Changing a minibinder against a Smittium CoA-binding domain-containing protein

The target is a CoA-binding domain-containing protein from Smittium, possibly just one domain of it: MSNPSQVAFLSRKVFGVAGASVDVSKYGNRVLKFYKSHNRNVIPINPKEKTIEDLEVVKTVPELVEMANVKYHVEPSQIALSIVTPPRVSEQILHDAAKAGIKQVWMQPGSEPANWQELSLTLGLDSVGGGPCVLMT

The starting minibinder, our first template: DEEEEEFERTHRERHELYQHMESQKRRLRRILKARGFSEEEIERGERALERAYQAIFRALFPPNQ

The predicted pose of the binder on its target:
Amino acid sequence: MSNPSQVAFLSRKVFGVAGASVDVSKYGNRVLKFYKSHNRNVIPINPKEKTIEDLEVVKTVPELVEMANVKYHVEPSQIALSIVTPPRVSEQILHDAAKAGIKQVWMQPGSEPANWQELSLTLGLDSVGGGPCVLMT
Amino acid sequence: DEEEEEFERTHRERHELYQHMESQKRRLRRILKARGFSEEEIERGERALERAYQAIFRALFPPNQ
């Protein structure tokens, strides 16, 4: 069962994964592998790693936008961002995404800052949160 | 670290509860379709079930900020 925000998210051309991890036991690794296994263009975001699951890693949301443009020739509006981070980190990522022109974000269960719905409205983001897990799509 | 471990635990718990909700919605849809309810009526029922689960989420996982 998909809602309009989920449909809009999944219809984007490039997917970023904030909170991507080399650790196969973590959801940041599982979400990254989900995109790989579904043949989606995916870019991991991690502050330290250079590669994760044989993918080149970027450190920031602006670097995600740059790589999406250079590698896949897409504008920020065609980028969707999976957020797999603790709520405090996710809040900053929402601000960074909005500033970069990314409109479609999906906060994995437990990633949502307390007022994520109000924050999303203020920032102009079309957000998925409050329970839905992309792994179930 | 402790925050990351808490995040992974919280993600797992919320994911499991969300899956339970989706399972119950699928069961409800199956039952209502067999009884001849319209798609609109089925969707209303599903939204009511979602609201109930969201109330449970707020009760069990109150905002930390």
């Amino acid at each position: 069962m998909s809602n309009p925000s989920q449909v809009a998210f999944l219809s984007r051309k490039v997917f970023g994964v904030a909170g991507a991890s080399v650790d196969v036991s973590k959801y940041g690794n599982r979400v990254l592998k989900f995109y790989k296994s579904h043949n989606r263009n995916v870019i991991p975001i991690n502050p330290k790693e250079k590669t994760i699951e044989d993918l080149e890693v970027v450190k920031t949301v602006p670097e995600l936008v740059e790589m999406a443009n250079v590698k896949y020739h897409v504008e920020p509006s065609q980028i969707a961002l999976s957020i797999v981070t603790p709520p405090r980190v996710s809040e900053q990522i929402l601000h960074d995404a909005a500033k970069a022109g990314i409109k479609q974000v999906w906060m994995q269960p437990g990633s949502e800052p307390a007022n994520w719905q109000e924050l999303s409205l203020t920032l102009g983001l079309d957000s998925v949160g409050g329970g839905p897990c992309v792994l179930m799509t | 670290d402790e925050e990351e471990e808490e995040f992974e635990r919280t993600h797992r718990e919320r994911h499991e509860l969300y899956q339970h909700m989706e399972s119950q919605k699928r069961r409800l849809r199956r039952i209502l379709k067999a009884r001849g309810f319209s798609e609109e009526e089925i969707e209303r029922g599903e939204r009511a079930l979602e609201r109930a689960y969201q109330a449970i989420f707020r009760a069990l996982f109150p905002p930390n900020q």

Every structure and outcome here is a prediction, with no affinity measurement behind it.

Mutant 1. We begin in the binder's first helix with Phe7→Leu, His11→Leu and Gln19→Glu. By the model, this mutant is less likely to bind than the template. Two rings give way to aliphatic side chains and an amide becomes an acid, but neither design can be placed reliably on the target, so we have no contacts to explain the drop. The template stays.

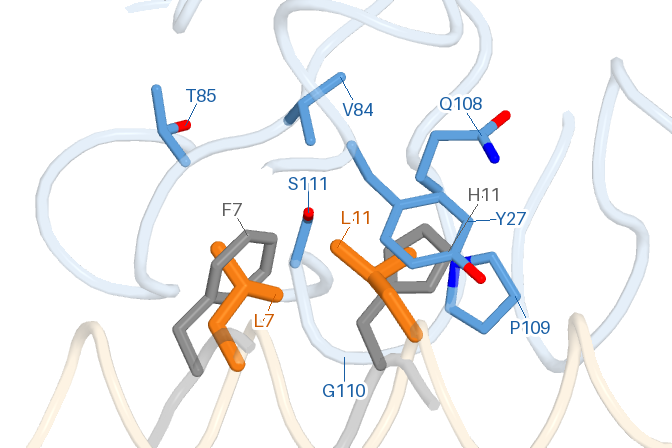
Phe7→Leu and His11→Leu near target Tyr27, Val84 and Pro109, with old side chains in gray, new ones in orange and target residues in blue. Here and below, any dashes link polar atoms that lie close in one sampled model; the text counts only contacts that most of the models share.

Mutant 2. Next is a single change in the same helix, Tyr18→Lys, and predicted affinity is lower. The binder's position is still uncertain, so we can only speculate that a positive charge suits this spot less than an aromatic ring does. We keep the template.

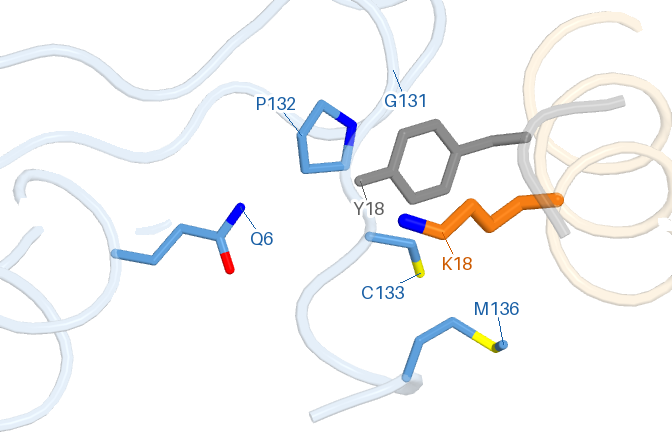
Tyr18→Lys, with target Gly131, Pro132 and Met136.

Mutant 3. Now take Gln19→Arg and Arg29→Glu in the first helix, with Gln65→Met at the binder's tail end. Predicted affinity is about the same. Rearranging these charges and adding a nonpolar terminal residue leaves the binder without a well-defined place on the target, and we carry none of it forward.

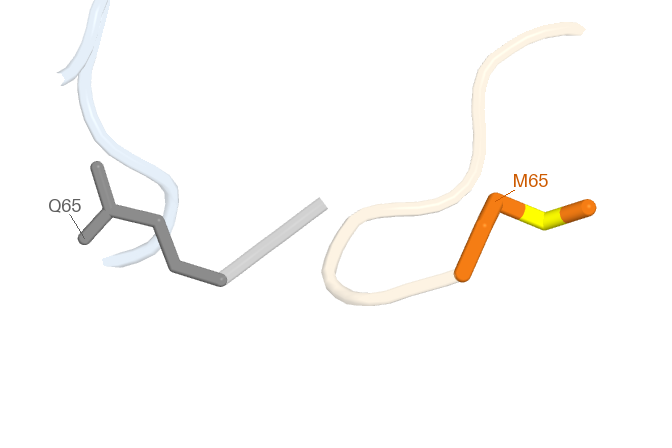
Gln65→Met, with the old binder overlaid on the new pose and no target residue near enough to draw.

Mutant 4. We combine Glu8→Gln and Tyr18→Met, both in the first helix. The pair is expected to enhance affinity, and for the first time the model settles on a binding mode. Binder Gln8 lies against target Lys26 and hydrogen-bonds to the backbone of target Tyr27, as an amide is well equipped to do. Binder Met18, flexible and nonpolar, just grazes target Met136. We cannot divide the credit yet, and both changes enter the template.

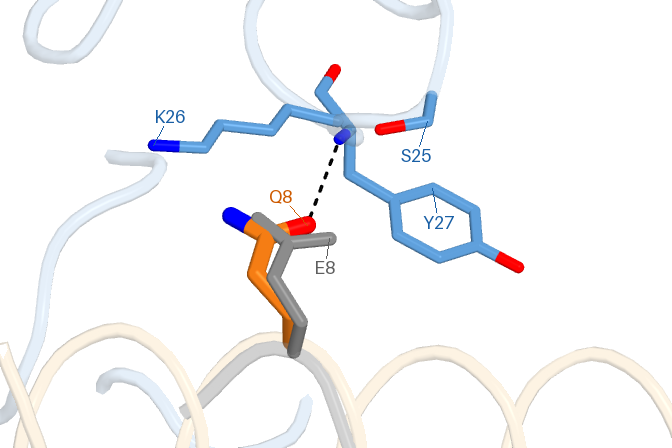
Glu8→Gln, with target Ser25, Lys26 and Tyr27.

Mutant 5. Here we have His11→Phe in the first helix and Phe37→Ala in the loop between the binder's helices. This mutant underperforms badly in silico. In the template, His11 rests against target Tyr27, Gln108 and Pro109 and hydrogen-bonds to Gln108, while binder Phe37 has no lasting contact with the target. The mutant has no reliable placement. Phenylalanine cannot make that hydrogen bond, and a smaller loop residue might loosen the binder's fold, but this pair doesn't tell us which matters. The template stands.

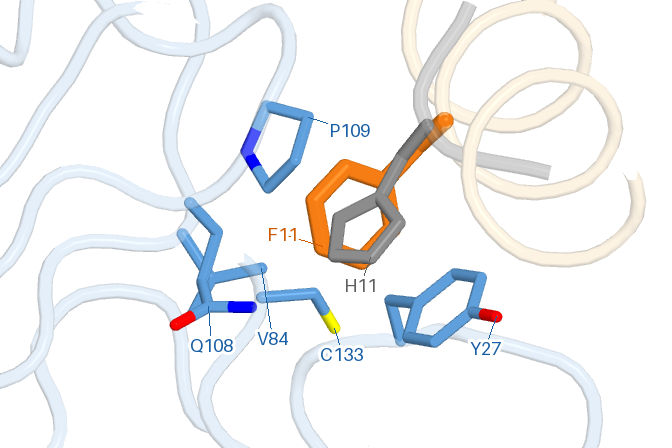
His11→Phe among target Tyr27, Val84, Gln108, Pro109 and Cys133.

Mutant 6. We see His11→Phe again, now with His15→Leu one helical turn along. This combination is predicted to improve binding. Binder Phe11 gives up the hydrogen bond but keeps its contacts with target Tyr27, Gln108 and Pro109, and adds Val84, Cys133 and Leu135. Binder Leu15 holds on to the histidine's contacts with target Tyr27, Cys133 and Met136, losing Leu135. The patch is largely nonpolar, which plausibly favors these side chains over histidines. So Phe11 can work, at least in this company, and both changes join the template.

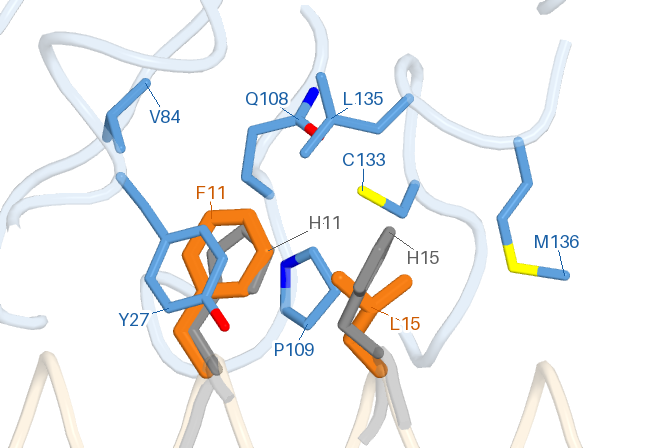
His11→Phe and His15→Leu, with target Tyr27, Val84, Pro109, Cys133 and Met136.

Mutant 7. Consider a conservative change in the first helix, Arg14→Lys. The mutant outperforms the template in silico. Binder Arg14 lay against target Pro109 and formed a salt bridge with target Glu112. Lysine keeps only the proline contact, and binder Thr10 also loses touch with target Gly110. The contacts don't explain the gain, though they do suggest that the salt bridge is dispensable. We carry Lys14 forward.

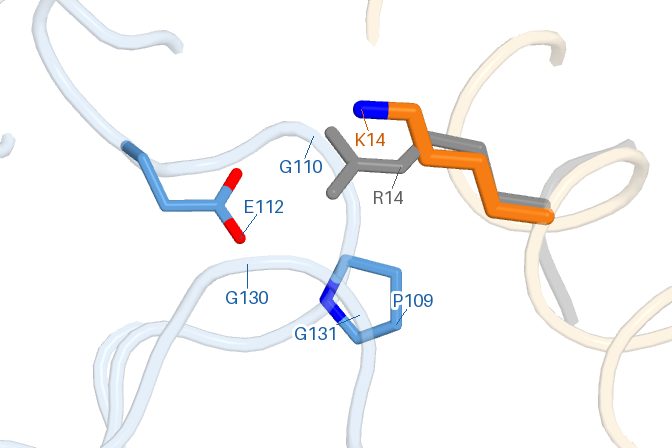
Arg14→Lys, with target Pro109, Gly110 and Glu112.

Mutant 8. Now come Arg12→Lys and Gln19→Lys in the first helix, and Glu43→Gln in the second. Predicted affinity hardly moves. Binder position 12 still leans on target Tyr27, position 19 still meets target Met136, and position 43 makes no persistent contact either way. Lysine's hydrocarbon stem can probably do what the old side chains did. The template is unchanged.

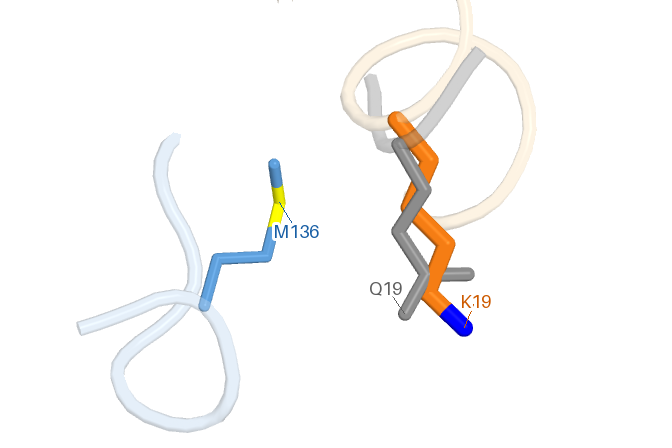
Gln19→Lys beside target Met136.

Mutant 9. With Gln8→Glu, we restore a starting residue in the first helix. By the model, the mutant is about as likely to bind as the template. Glutamate keeps both the contact with target Lys26 and the hydrogen bond to the backbone of target Tyr27. That hints that Met18 mattered more in mutant 4, although the surrounding sequence has changed since then. Gln8 stays.

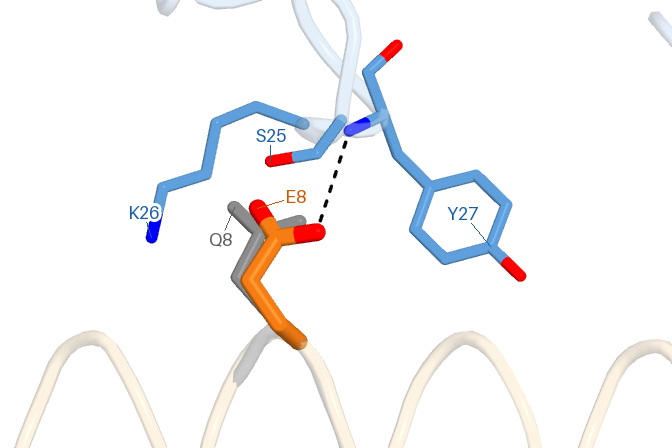
Gln8→Glu, with target Ser25, Lys26 and Tyr27.

Mutant 10. We introduce two tyrosines into the first helix, Glu4→Tyr and Phe11→Tyr. They are expected to reduce affinity sharply. In the template, Glu4 forms a salt bridge with target Lys26, and Phe11 nestles among target Tyr27, Val84, Gln108, Pro109 and Cys133. The mutant can no longer be placed with confidence. Removing the acid, or pushing a hydroxyl into a largely nonpolar pocket, could each be responsible. We keep neither change.

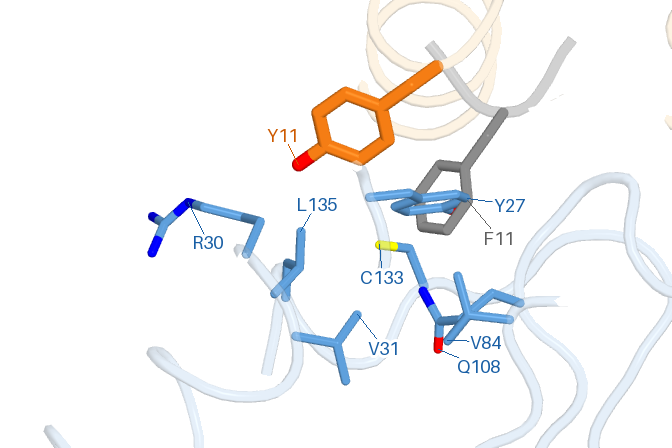
Phe11→Tyr, with target Tyr27, Val84, Gln108, Cys133 and Leu135.

Mutant 11. Along the same helix, take Lys14→Ile, Leu15→Trp and Glu22→Asp. Predicted affinity is far lower, and the binder sits differently on the target. Its position 14 moves from target Pro109 to Phe34. Position 15 leaves target Tyr27, Cys133 and Met136 for Trp106, and position 22 leaves target Met136 and only brushes Pro109. Tryptophan may be too bulky for the leucine's place, but the other two changes could contribute. The template stays.

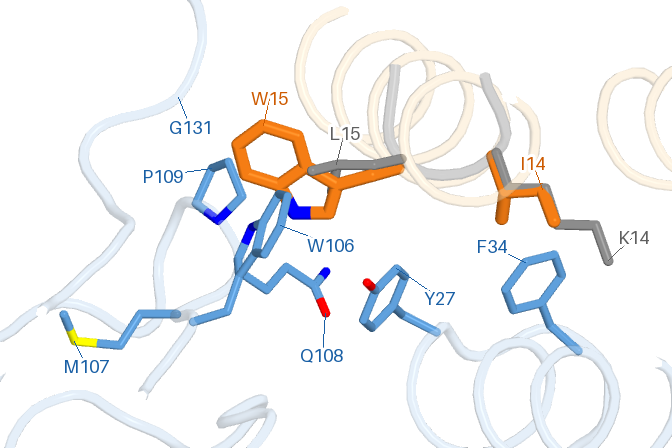
Leu15→Trp and Lys14→Ile, with the old binder overlaid on the new pose, near target Phe34, Trp106 and Pro109.

Mutant 12. This one combines Arg12→Lys in the first helix, Phe37→Ala in the connecting loop and Ala52→Arg in the second helix. By the model, it is more likely to bind. Binder Lys12 rests on target Tyr27 just as arginine did, and the other two positions make no lasting target contact before or after. The contacts offer no explanation, though an effect on the binder's own fold is possible. Notice that Ala37, part of the large drop in mutant 5, is tolerated here. All three changes enter the template.

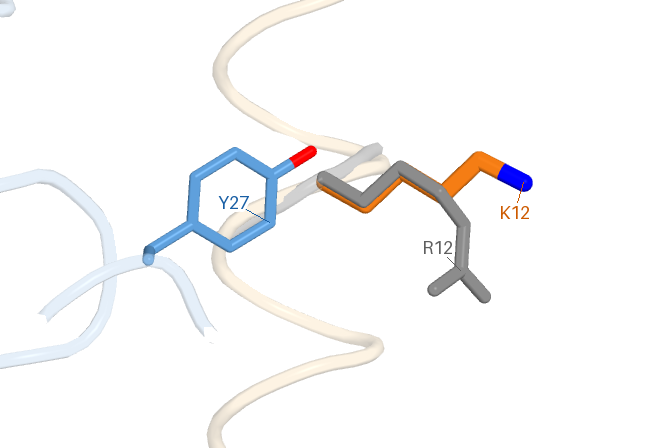
Arg12→Lys beside target Tyr27.

Mutant 13. We now look at Gln19→Lys alone, in the first helix. It performs on a par with the template in silico. Either side chain lies against target Met136, so this contact seems indifferent to whether the tip is an amide or a charged amine. We keep Gln19.

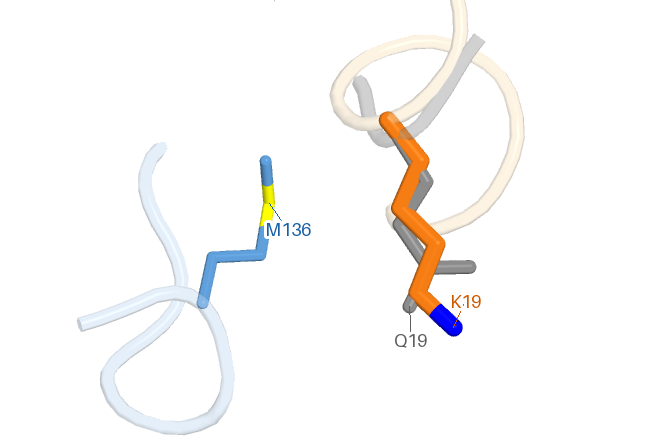
Gln19→Lys, shown with target Met136.

Mutant 14. Next, Gln8→Glu and Met18→Tyr return two first-helix positions to their starting residues. This is predicted to impair binding severely. Binder Glu8 preserves the glutamine's contacts. Binder Met18 touched target Gly131 and Met136, whereas tyrosine touches Gly131 and Pro132. Other contacts go too: binder Leu15 with target Tyr27, binder Glu22 with target Met136, and binder Phe57 with target Gly131. Since Gln8→Glu alone made little difference earlier, suspicion falls on the rigid ring, which may disturb how the helices sit. The template stands.

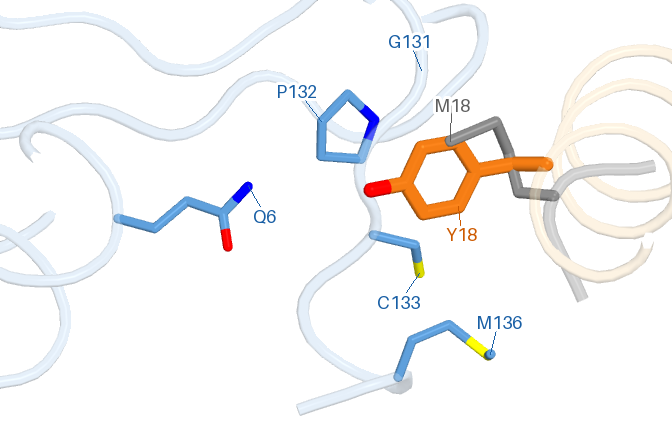
Met18→Tyr, with target Gly131, Pro132, Cys133 and Met136.

Mutant 15. At the same two positions we have Gln8→Lys and Met18→Phe. By the model, this mutant is much less likely to bind. With no dependable placement, we lose sight of the template's hydrogen bond from Gln8 and of Met18's contacts with target Gly131 and Met136. Lysine could be repelled by target Lys26, and phenylalanine could fit as awkwardly as tyrosine seems to, but we cannot separate the two. Neither is kept.

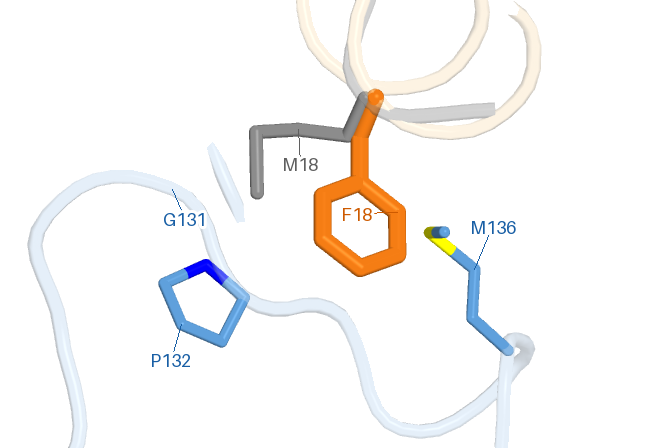
Met18→Phe, with the mutant overlaid on the earlier design's pose, near target Gly131, Pro132 and Met136.

Mutant 16. Now take Glu16→Ala, Gln19→Lys and Arg26→Ala, all in the binder's first helix. Predicted affinity is essentially unchanged. Positions 16 and 26 have no persistent target contact, which probably explains why they tolerate alanine, and Lys19 still meets target Met136. Binder Met18 picks up target Pro132, while binder Leu15 loses target Tyr27. We stay with the template.

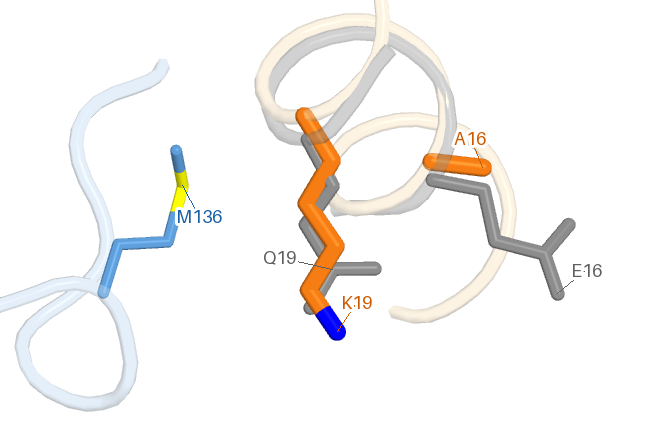
Gln19→Lys and Glu16→Ala, with target Met136.

Mutant 17. Here Met18→Tyr in the first helix comes with Leu49→Ile in the second. The mutant underperforms in silico. Binder position 49 has no steady hold on the target in either form. Tyr18 again trades target Met136 for Pro132, and again binder Leu15 loses target Tyr27 and binder Phe57 loses target Gly131. Seeing this pattern with a different partner change strengthens the inference that methionine fits better. Met18 and Leu49 stay.

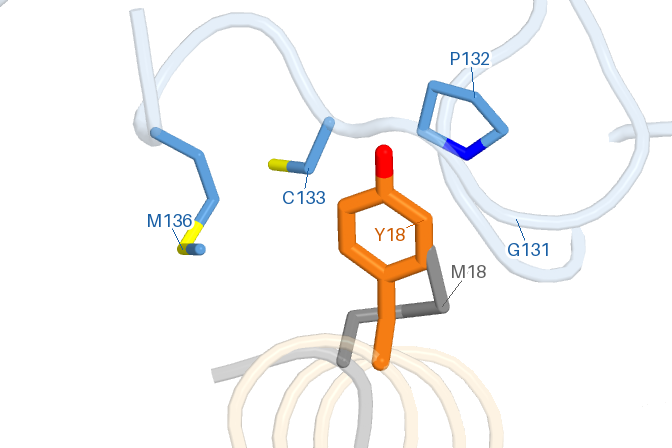
Met18→Tyr beside target Gly131, Pro132 and Met136.

Mutant 18. We pair Gln19→Lys in the first helix with Glu43→Gln in the second. The pair is expected to leave affinity much as it was. Binder Lys19 maintains the contact with target Met136, position 43 still doesn't engage the target, and binder Met18 gains target Pro132. Both changed positions look permissive, and the template remains.

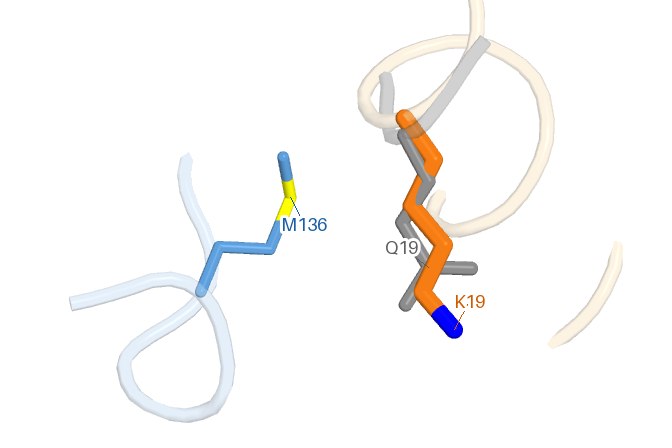
Gln19→Lys next to target Met136.

Mutant 19. Take Phe11→Ile and Leu15→Phe, which move the aromatic ring one turn along the first helix. Predicted affinity is much lower. Binder Ile11 keeps only target Tyr27, losing Val84, Gln108, Pro109 and Cys133. Binder Phe15 retains the leucine's contacts and adds target Arg30 and Leu135. Elsewhere, binder Lys14 gains target Gly110, and binder Phe57 loses target Gly131. The likeliest reading is that extra contact at 15 cannot make up for an underfilled pocket at 11, though neither change is isolated. We keep the template.

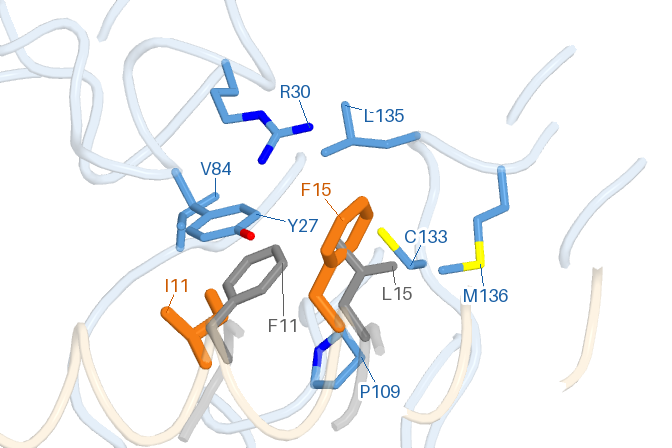
Phe11→Ile and Leu15→Phe, with target Tyr27, Arg30, Val84, Leu135 and Met136.

The best design overall is mutant 12, with a confidently modelled interface and a predicted affinity far higher than at the start. It carries Glu8→Gln, His11→Phe, Arg12→Lys, Arg14→Lys, His15→Leu, Tyr18→Met, Phe37→Ala and Ala52→Arg.

Its sequence is: DEEEEEFQRTFKEKLELMQHMESQKRRLRRILKARGASEEEIERGERALERRYQAIFRALFPPNQ

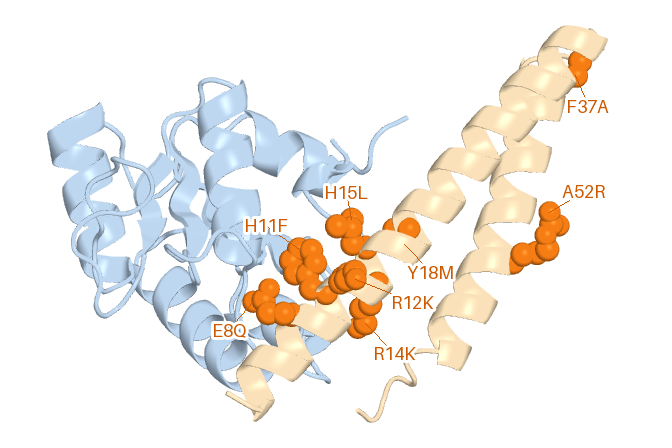
The final complex, with the target in pale blue, the binder in pale orange and side chains that differ from the start as orange spheres.

So what does this target want? The predictions favor a nonpolar stripe along the binder's first helix. At its center, Phe11 fills the pocket formed by target Tyr27, Val84, Gln108, Pro109 and Cys133. A medium-sized Leu15 covers target Tyr27, Cys133 and Met136, and a flexible Met18 reaches target Gly131 and Met136. Binder Phe7 lies across the target loops at Val84 to Pro86 and Gly110 to Ser111, while Phe57, from the second helix, covers target Gly130 and Gly131.

Around that stripe, the modelled interface is polar. Binder Glu3 and Glu4 pair with target Arg88 and Lys26, respectively, and either glutamine or glutamate at 8 can hydrogen-bond to the backbone of target Tyr27. Lysine is favored over arginine at 14, against target Pro109. Binder positions 12 and 19 accept more than one long polar side chain, and Glu22 adds a contact with target Met136.

The predictions argue against aromatic rings at binder positions 15 and 18, tyrosine or isoleucine in place of Phe11, lysine at 8, and giving up the acid at 4. Those warnings come from mutants with several changes at once, and the best supported is the one against tyrosine at 18.